Our target was FliS from Geobacteraceae, a flagellar secretion chaperone. The site was a helical surface where hydrophobic side chains lay within a rim of polar and charged ones.

Here is the target: MPANFNPYKQTQITTASPEKLLLMLYDGAISNCRQAQDRLSRKDLAGKGVYIGKALAIVGELLSTLNHEVGGDIAVNLERLYMYVMDELTRANVEGRAKSLDDAMQVMSTLREAWTQAIEQQRNERCLASAPAPVGRMAAAG

And here is the starting design, a three-helix minibinder of 63 residues: MSEEEKKLAKLVFQAFQDIVMEEGGVTYEEMIKKIKEKLEKKGYNLSEEEVAEIFFEVFKKLL

In silico complex, binder last:
Amino acid sequence: MPANFNPYKQTQITTASPEKLLLMLYDGAISNCRQAQDRLSRKDLAGKGVYIGKALAIVGELLSTLNHEVGGDIAVNLERLYMYVMDELTRANVEGRAKSLDDAMQVMSTLREAWTQAIEQQRNERCLASAPAPVGRMAAAG
Amino acid sequence: MSEEEKKLAKLVFQAFQDIVMEEGGVTYEEMIKKIKEKLEKKGYNLSEEEVAEIFFEVFKKLL
Repeated sequence: MPANFNPYKQTQITTASPEKLLLMLYDGAISNCRQAQDRLSRKDLAGKGVYIGKALAIVGELLSTLNHEVGGDIAVNLERLYMYVMDELTRANVEGRAKSLDDAMQVMSTLREAWTQAIEQQRNERCLASAPAPVGRMAAAG
Repeated sequence: MSEEEKKLAKLVFQAFQDIVMEEGGVTYEEMIKKIKEKLEKKGYNLSEEEVAEIFFEVFKKLL
């Protein structure tokens, strides 16, 4: 049950759209990966493991939700990408590899950007003018 | 979406998956460029903007 994942928690559960909930899961997974990176850089391996575990749980939820939506070959490909992310998070946890954690974060960030653009385009649906997204902010995360 | 657009959407997403499996994580901007390159080798002459639009269309189908 997603509680307290949004700074406006007093109403967000009952008013959050499915698309917003999806992006919040992505943000949660990425945030936990960032926390794990910080712990790894401080050589706090136990703390790193806690945050990787939380990120793994969130990616597992994303994978489970996708299965209920059952699409064509594209949904199968997305499942494989989530499995890749989970494999890299597991390697980062077991081997303490910062690169595996960074790779997982970058894949999740690319997927989040794709979802954001898709959701905005669906909402705008070309009634008037395209709504340019603030796309140029992603480079700092890597 | 036309039948050709559906075919391109599969190719774009397959290229995305292949790049991830081969190179790991890359930035979003770099990913679009790499997808474009893979499709050019298959005879598709698409701009980065066209690749990005097809890439987003894949995700719209899953909404």

At the outset, the binder's first helix laid Phe13, Phe16 and Val20 along a patch around the target's Leu81, while its third helix brought Phe55, Phe56 and Phe59 up to the target's Ala114. Each mutant was made from the best design so far, the incumbent, and compared with it. All the structures and outcomes were computed rather than measured, so real binding may differ.

## Mutant 1: V20L

The V20L substitution was predicted to reduce affinity for the target sharply. Val20, in the binder's first helix, had nestled among the target's Leu81, Tyr84 and Val107. With leucine there, the binder could no longer be placed reliably. Leucine is just one carbon larger and branches farther from the backbone, which suggests a snug space where shape mattered as well as hydrophobicity. Valine stayed.

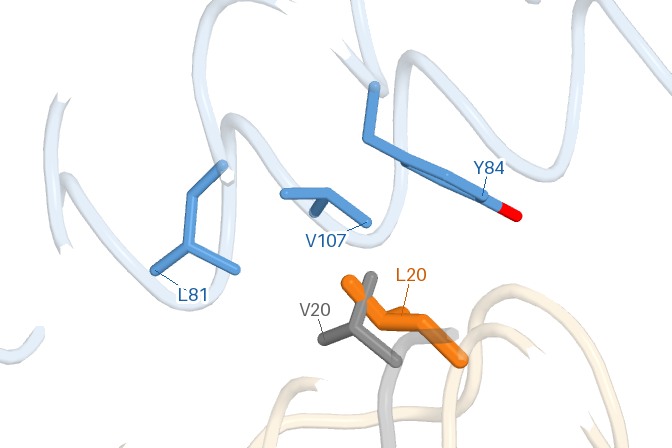
V20L beside the target's Leu81, Tyr84 and Val107, with the old side chain in gray, the new one in orange and target residues in blue. Only one of the repeated predictions is pictured each time, with dashes for its possible hydrogen bonds; only those that persist from model to model count as bonds in the text.

## Mutant 2: F13K

Owing to F13K, the modelled complex weakened greatly. The binder's Phe13 had rested against the target's Ile74, Asn77, Leu78 and Leu81, and the lysine version found no convincing way to dock. The likely problem was a charge placed on a mostly oily patch, where it would give up water and get little in return. The edit was dropped.

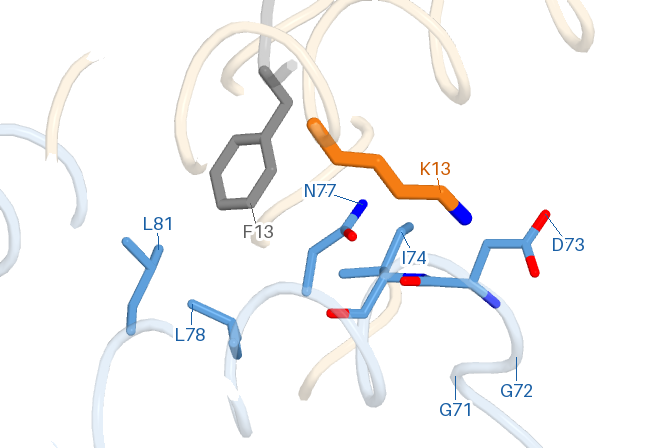
F13K, with the target's Ile74, Asn77, Leu78 and Leu81 among the residues drawn.

## Mutant 3: K10R, E23D, V26I and M31Q

Relative to the incumbent, K10R, E23D, V26I and M31Q together seemed to strongly disfavor complex formation in the prediction. The binder's Lys10 had formed a salt bridge with the target's Asp73, whereas arginine found no lasting partner. Binder positions 26 and 31 lost their light contact with the target's Thr110, and position 23 had no stable contact before or after.

The whole binder also shifted, and its Gly25 lost a backbone hydrogen bond to the target's Asp103. Three of these edits look conservative on paper, but we cannot say which of the four did the damage. None was kept.

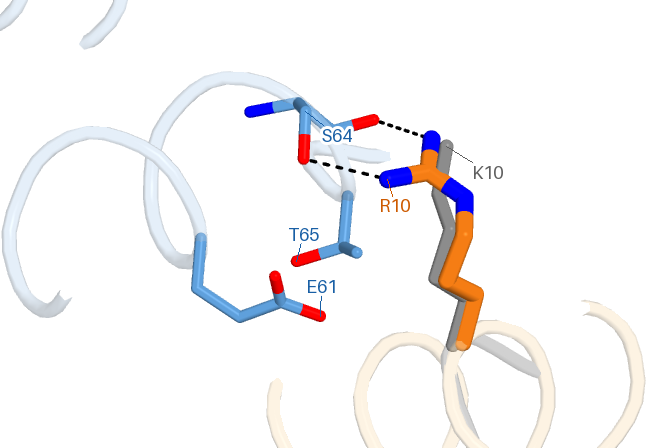
K10R with the target's Glu61, Ser64 and Thr65, the old binder superimposed on the new pose.

## Mutant 4: F56T

Here's the takeaway for F56T: predicted binding improved. In the binder's third helix, Phe56 had leaned on the target's Ala114, Gln117 and Gln121. Threonine kept both glutamines and traded Ala114 for Ala118.

Now notice what happened elsewhere. The binder's Tyr28 reached the target's Ala114, its Met31 settled against the target's Thr110, and its Lys60 gained a hydrogen bond to the target's Gln121. A small polar side chain may have suited this glutamine-lined edge and let the neighbors sit closer. This mutant became the incumbent.

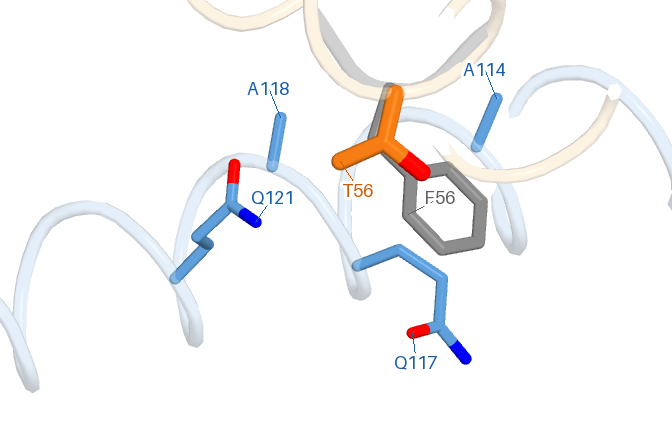
F56T beside the target's Ala114, Gln117, Ala118 and Gln121.

## Mutant 5: Y28R, E53P, K60L and L63A

The Y28R, E53P, K60L and L63A substitutions greatly reduced the expected affinity for the target. No dependable arrangement emerged, so we can only consider what had been there. The binder's Tyr28 had covered the target's Glu113 and Ala114, its Lys60 had made a salt bridge with the target's Glu125, and its Leu63 had lain against the target's Trp115, Ala118, Ile119 and Gln122.

The binder's Glu53 had no regular partner, but proline tends to disrupt a helix. Lost packing, a lost charge pair or a distorted backbone could each have contributed, and the set was discarded.

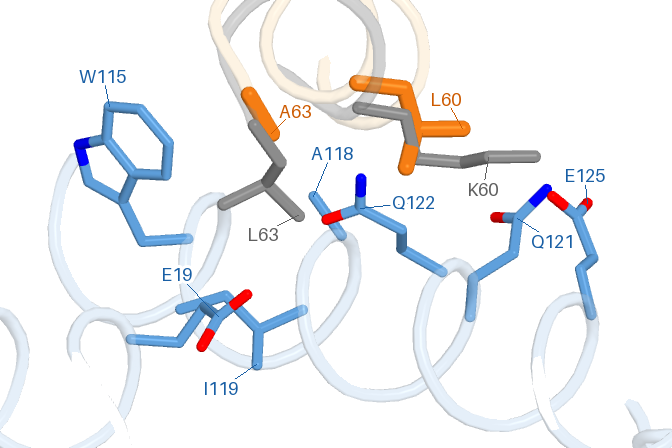
L63A and K60L with target residues including Trp115, Ala118, Ile119, Gln121 and Glu125.

## Mutant 6: G24A

With G24A, the computed complex weakened. Gly24, in the loop after the binder's first helix, had grazed the target's Tyr84, Asp103 and Val107. Alanine only brushed the target's Lys99 and Asp103, and across the interface the binder's Lys60 lost its hydrogen bond to the target's Gln121. Perhaps this turn needed glycine's small size or its unusual backbone freedom. The incumbent stood.

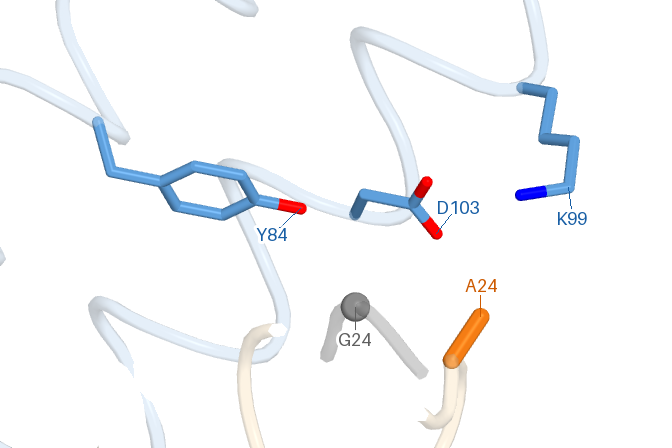
G24A beside the target's Tyr84, Lys99 and Asp103.

## Mutant 7: F16L, V20F, V26Y and L62Y

Compared with the incumbent, F16L, V20F, V26Y and L62Y were predicted to disfavor complex formation heavily. All four binder positions had been engaged: Phe16 with the target's Leu81, Thr110 and Leu111, Val20 in its hydrophobic niche, Val26 through a backbone hydrogen bond to the target's Thr110, and Leu62 with the target's Ile74 and Trp115.

Afterward, the binder's placement was uncertain. Since even leucine had fared badly at position 20, phenylalanine there is a natural suspect, though it was not tested alone. All four edits were set aside.

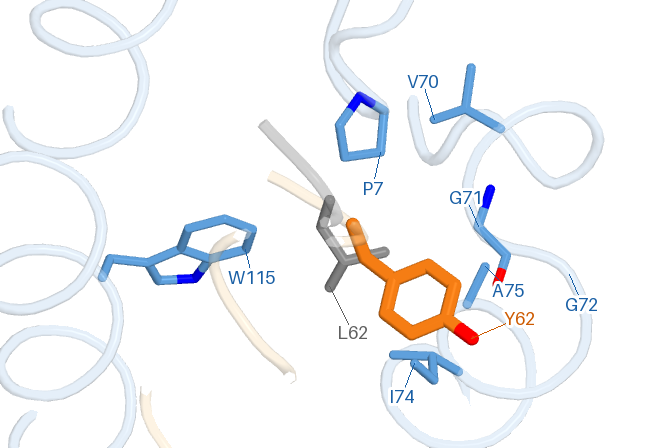
L62Y, with the mutant overlaid on the earlier design's pose, near target residues including Ile74, Ala75 and Trp115.

## Mutant 8: Q17K

The takeaway for Q17K was that modelled binding improved. Gln17, in the binder's first helix, had touched the target's Asn77, Arg80 and Leu81. Lysine stayed against Asn77 and Leu81, a job its long hydrocarbon stem can do well, but it also put a positive charge near Arg80. We would ordinarily count that against it, so the contacts do not explain the gain. Q17K joined F56T in the incumbent.

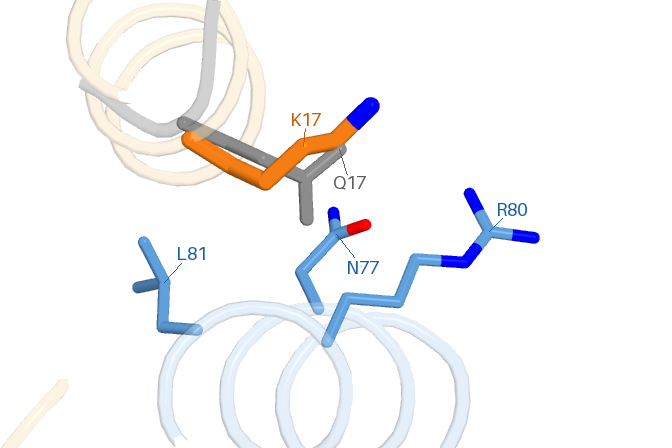
Q17K beside the target's Asn77, Arg80 and Leu81.

## Mutant 9: K17Q, V26G, F55L and T56F

The K17Q, V26G, F55L and T56F substitutions cut predicted affinity severely. Two of them undid the edits adopted so far. V26G also stripped the side chain from a loop residue whose backbone had bonded to the target's Thr110, and F55L removed a ring from the target's Ala114. No trustworthy bound structure remained. The reversals plausibly contributed, but their share cannot be separated from the rest, and nothing was carried forward.

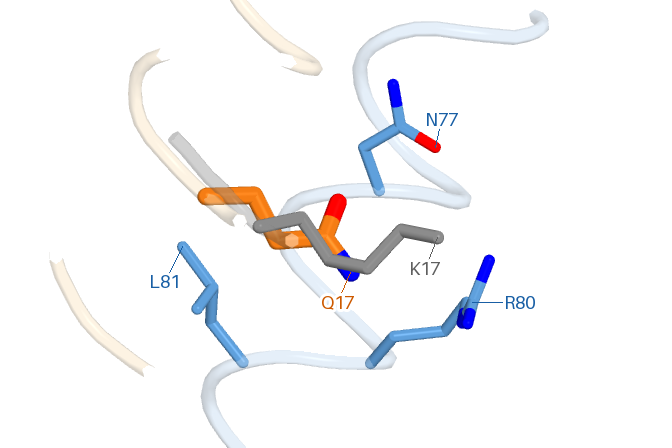
K17Q beside the target's Asn77, Arg80 and Leu81.

## Mutant 10: M21Y, T56S, E57D and F59L

Owing to M21Y, T56S, E57D and F59L, the complex was expected to weaken. New hydrogen bonds did appear, from the binder's Tyr21 to the backbone of the target's Arg80, and from the binder's Asp57 to the target's Gln121.

But the smaller side chains covered less. The binder's Ser56 kept only the target's Ala118, and its Leu59 held the target's Ala114 and Trp115 but no longer reached Leu111. Lost packing may have outweighed the added bonds, and the incumbent remained.

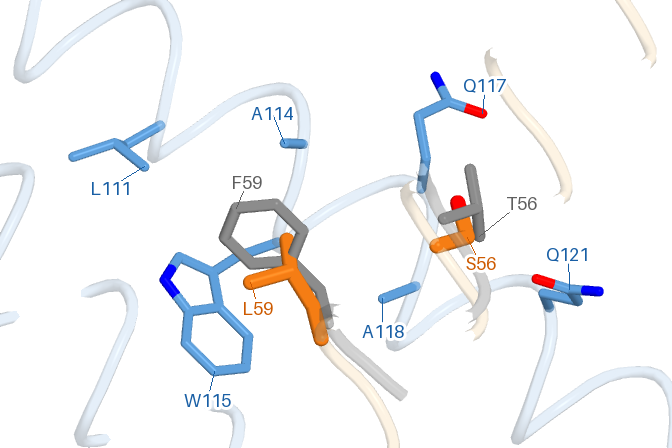
F59L and T56S with the target's Leu111, Ala114, Trp115, Gln117, Ala118 and Gln121.

## Mutant 11: G24K

Relative to the incumbent, G24K appeared to make the modelled complex much less favorable. Where glycine had merely skimmed the surface, lysine lay against the target's Asp103 and formed a salt bridge with it. However, the binder's Val26 lost its backbone hydrogen bond to the target's Thr110. Taken with the alanine result, this suggests that a side chain here disturbed how the loop sat, at a cost the salt bridge could not repay. Glycine stayed.

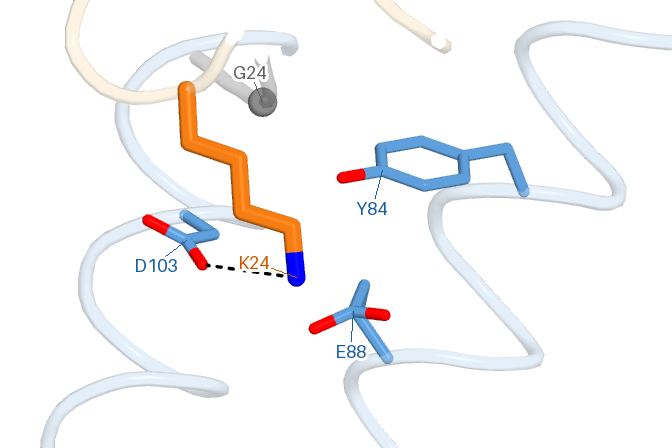
G24K beside the target's Tyr84, Glu88 and Asp103.

## Mutant 12: F13M, Q14E, A52K and K61L

Here's the takeaway for F13M, Q14E, A52K and K61L: computed binding improved. The binder's Met13 kept the target's Ile74, Asn77 and Leu78 while giving up Leu81. Unlike the lysine tried earlier, methionine is uncharged and hydrophobic, which probably explains why it was accommodated.

The binder's Glu14, Lys52 and Leu61 made only glancing contact with the target's Asn77, Gln117 and Ile74, respectively. Elsewhere, its Glu57 gained a hydrogen bond to the target's Gln121, and its Leu62 met the target's Ala75. No single edit can claim the credit, and all four entered the incumbent.

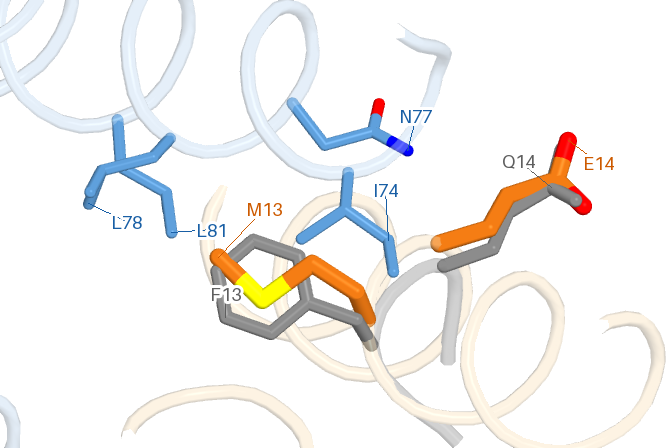
F13M and Q14E beside the target's Ile74, Asn77, Leu78 and Leu81.

## Mutant 13: A9F

The A9F substitution was roughly neutral with respect to predicted affinity. In the binder's first helix, Ala9 had scarcely reached the target's Ile74, and phenylalanine made fuller contact. Meanwhile, the binder's Leu62 came away from the target's Ala75. One contact may simply have offset the other, and the edit was not adopted.

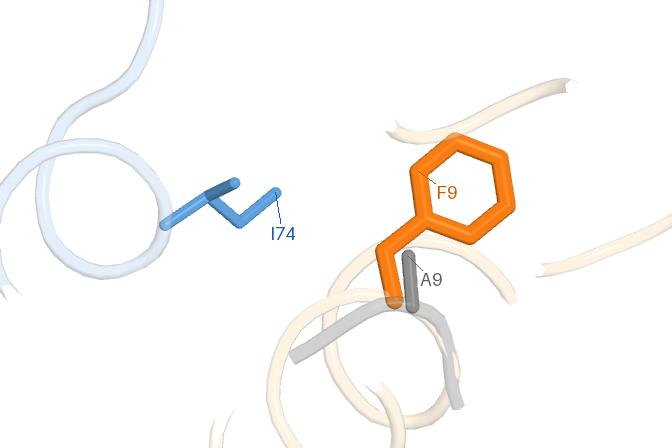
A9F beside the target's Ile74.

## Mutant 14: E57Q

With E57Q, the modelled complex held together about as before. Glu57, in the binder's third helix, had bonded to the target's Gln121 while sitting near the target's similarly charged Glu125. Glutamine kept the hydrogen bond without the charge, and the binder's Lys60 gained its own bond to that same target residue. Apparently the repulsion had cost little, perhaps because water screened it. The incumbent was retained.

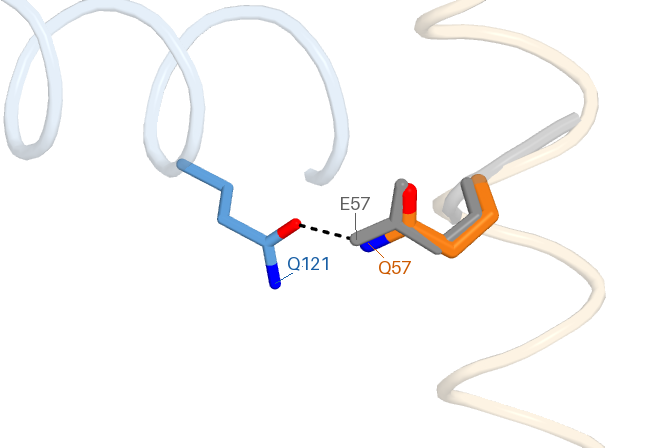
E57Q beside the target's Gln121.

## Mutant 15: E53K

Against the incumbent, E53K seemed to leave predicted complex formation essentially unaffected. Neither glutamate nor lysine at this third-helix position made persistent contact with the target, which probably explains why even reversing the charge mattered so little. The binder kept Glu53.

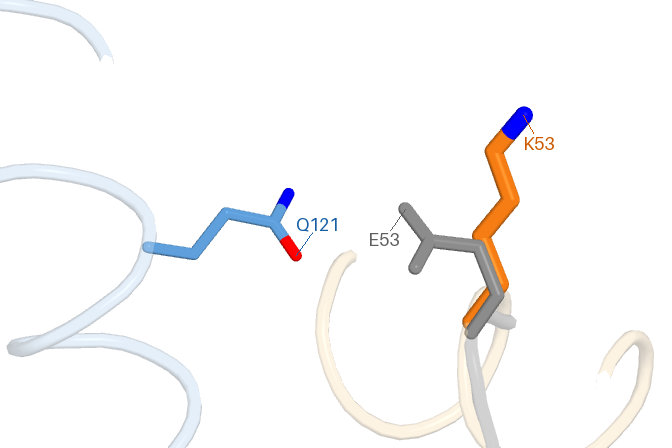
E53K shown with the target's Gln121.

## Mutant 16: E57K

The takeaway for E57K was that expected binding held about steady. Lysine removed the like-charge pairing with the target's Glu125 but found no stable partner, and the hydrogen bond from this position to the target's Gln121 disappeared. The binder's Lys60 picked up a bond to that glutamine, possibly compensating. This edit was also left behind.

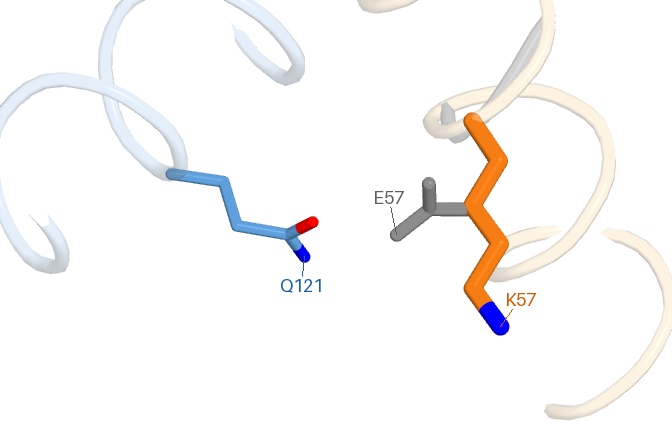
E57K shown with the target's Gln121.

## What the predictions favored

The best design overall was mutant 12, carrying F13M, Q14E, Q17K, A52K, F56T and K61L. It was predicted to bind far better than the starting design, with a confidently modelled interface.

Here is its sequence: MSEEEKKLAKLVMEAFKDIVMEEGGVTYEEMIKKIKEKLEKKGYNLSEEEVKEIFTEVFKLLL

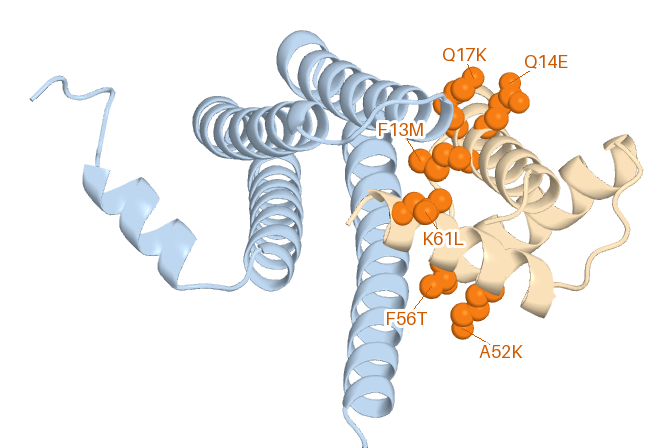
The whole final complex, with the target in pale blue, the binder in pale orange and the side chains that differ from the start as orange spheres.

So what did this target want? The predictions favored well-fitted hydrophobic side chains along two binder helices. Met13, Phe16 and Val20 covered the target's surface from Ile74 across Leu81 to Val107, while the binder's Phe55, Phe59, Leu62 and terminal Leu63 gathered around the target's Ala114 and Trp115. The binder's Tyr28 and Met31 added packing at the target's Thr110. Most of these were edited only in groups, so their individual importance is inferred.

Around that core, the predictions favored a binder with lysine at 17, threonine rather than phenylalanine at 56, and glycine at 24, next to the backbone hydrogen bonds of Gly25 and Val26. Its Lys60 supplied a salt bridge to the target's Glu125, while its positions 53 and 57 accepted either charge. The things to avoid, by these predictions, were extra bulk at binder position 20, a positive charge at 13 and a side chain at 24, even one that offered a new salt bridge.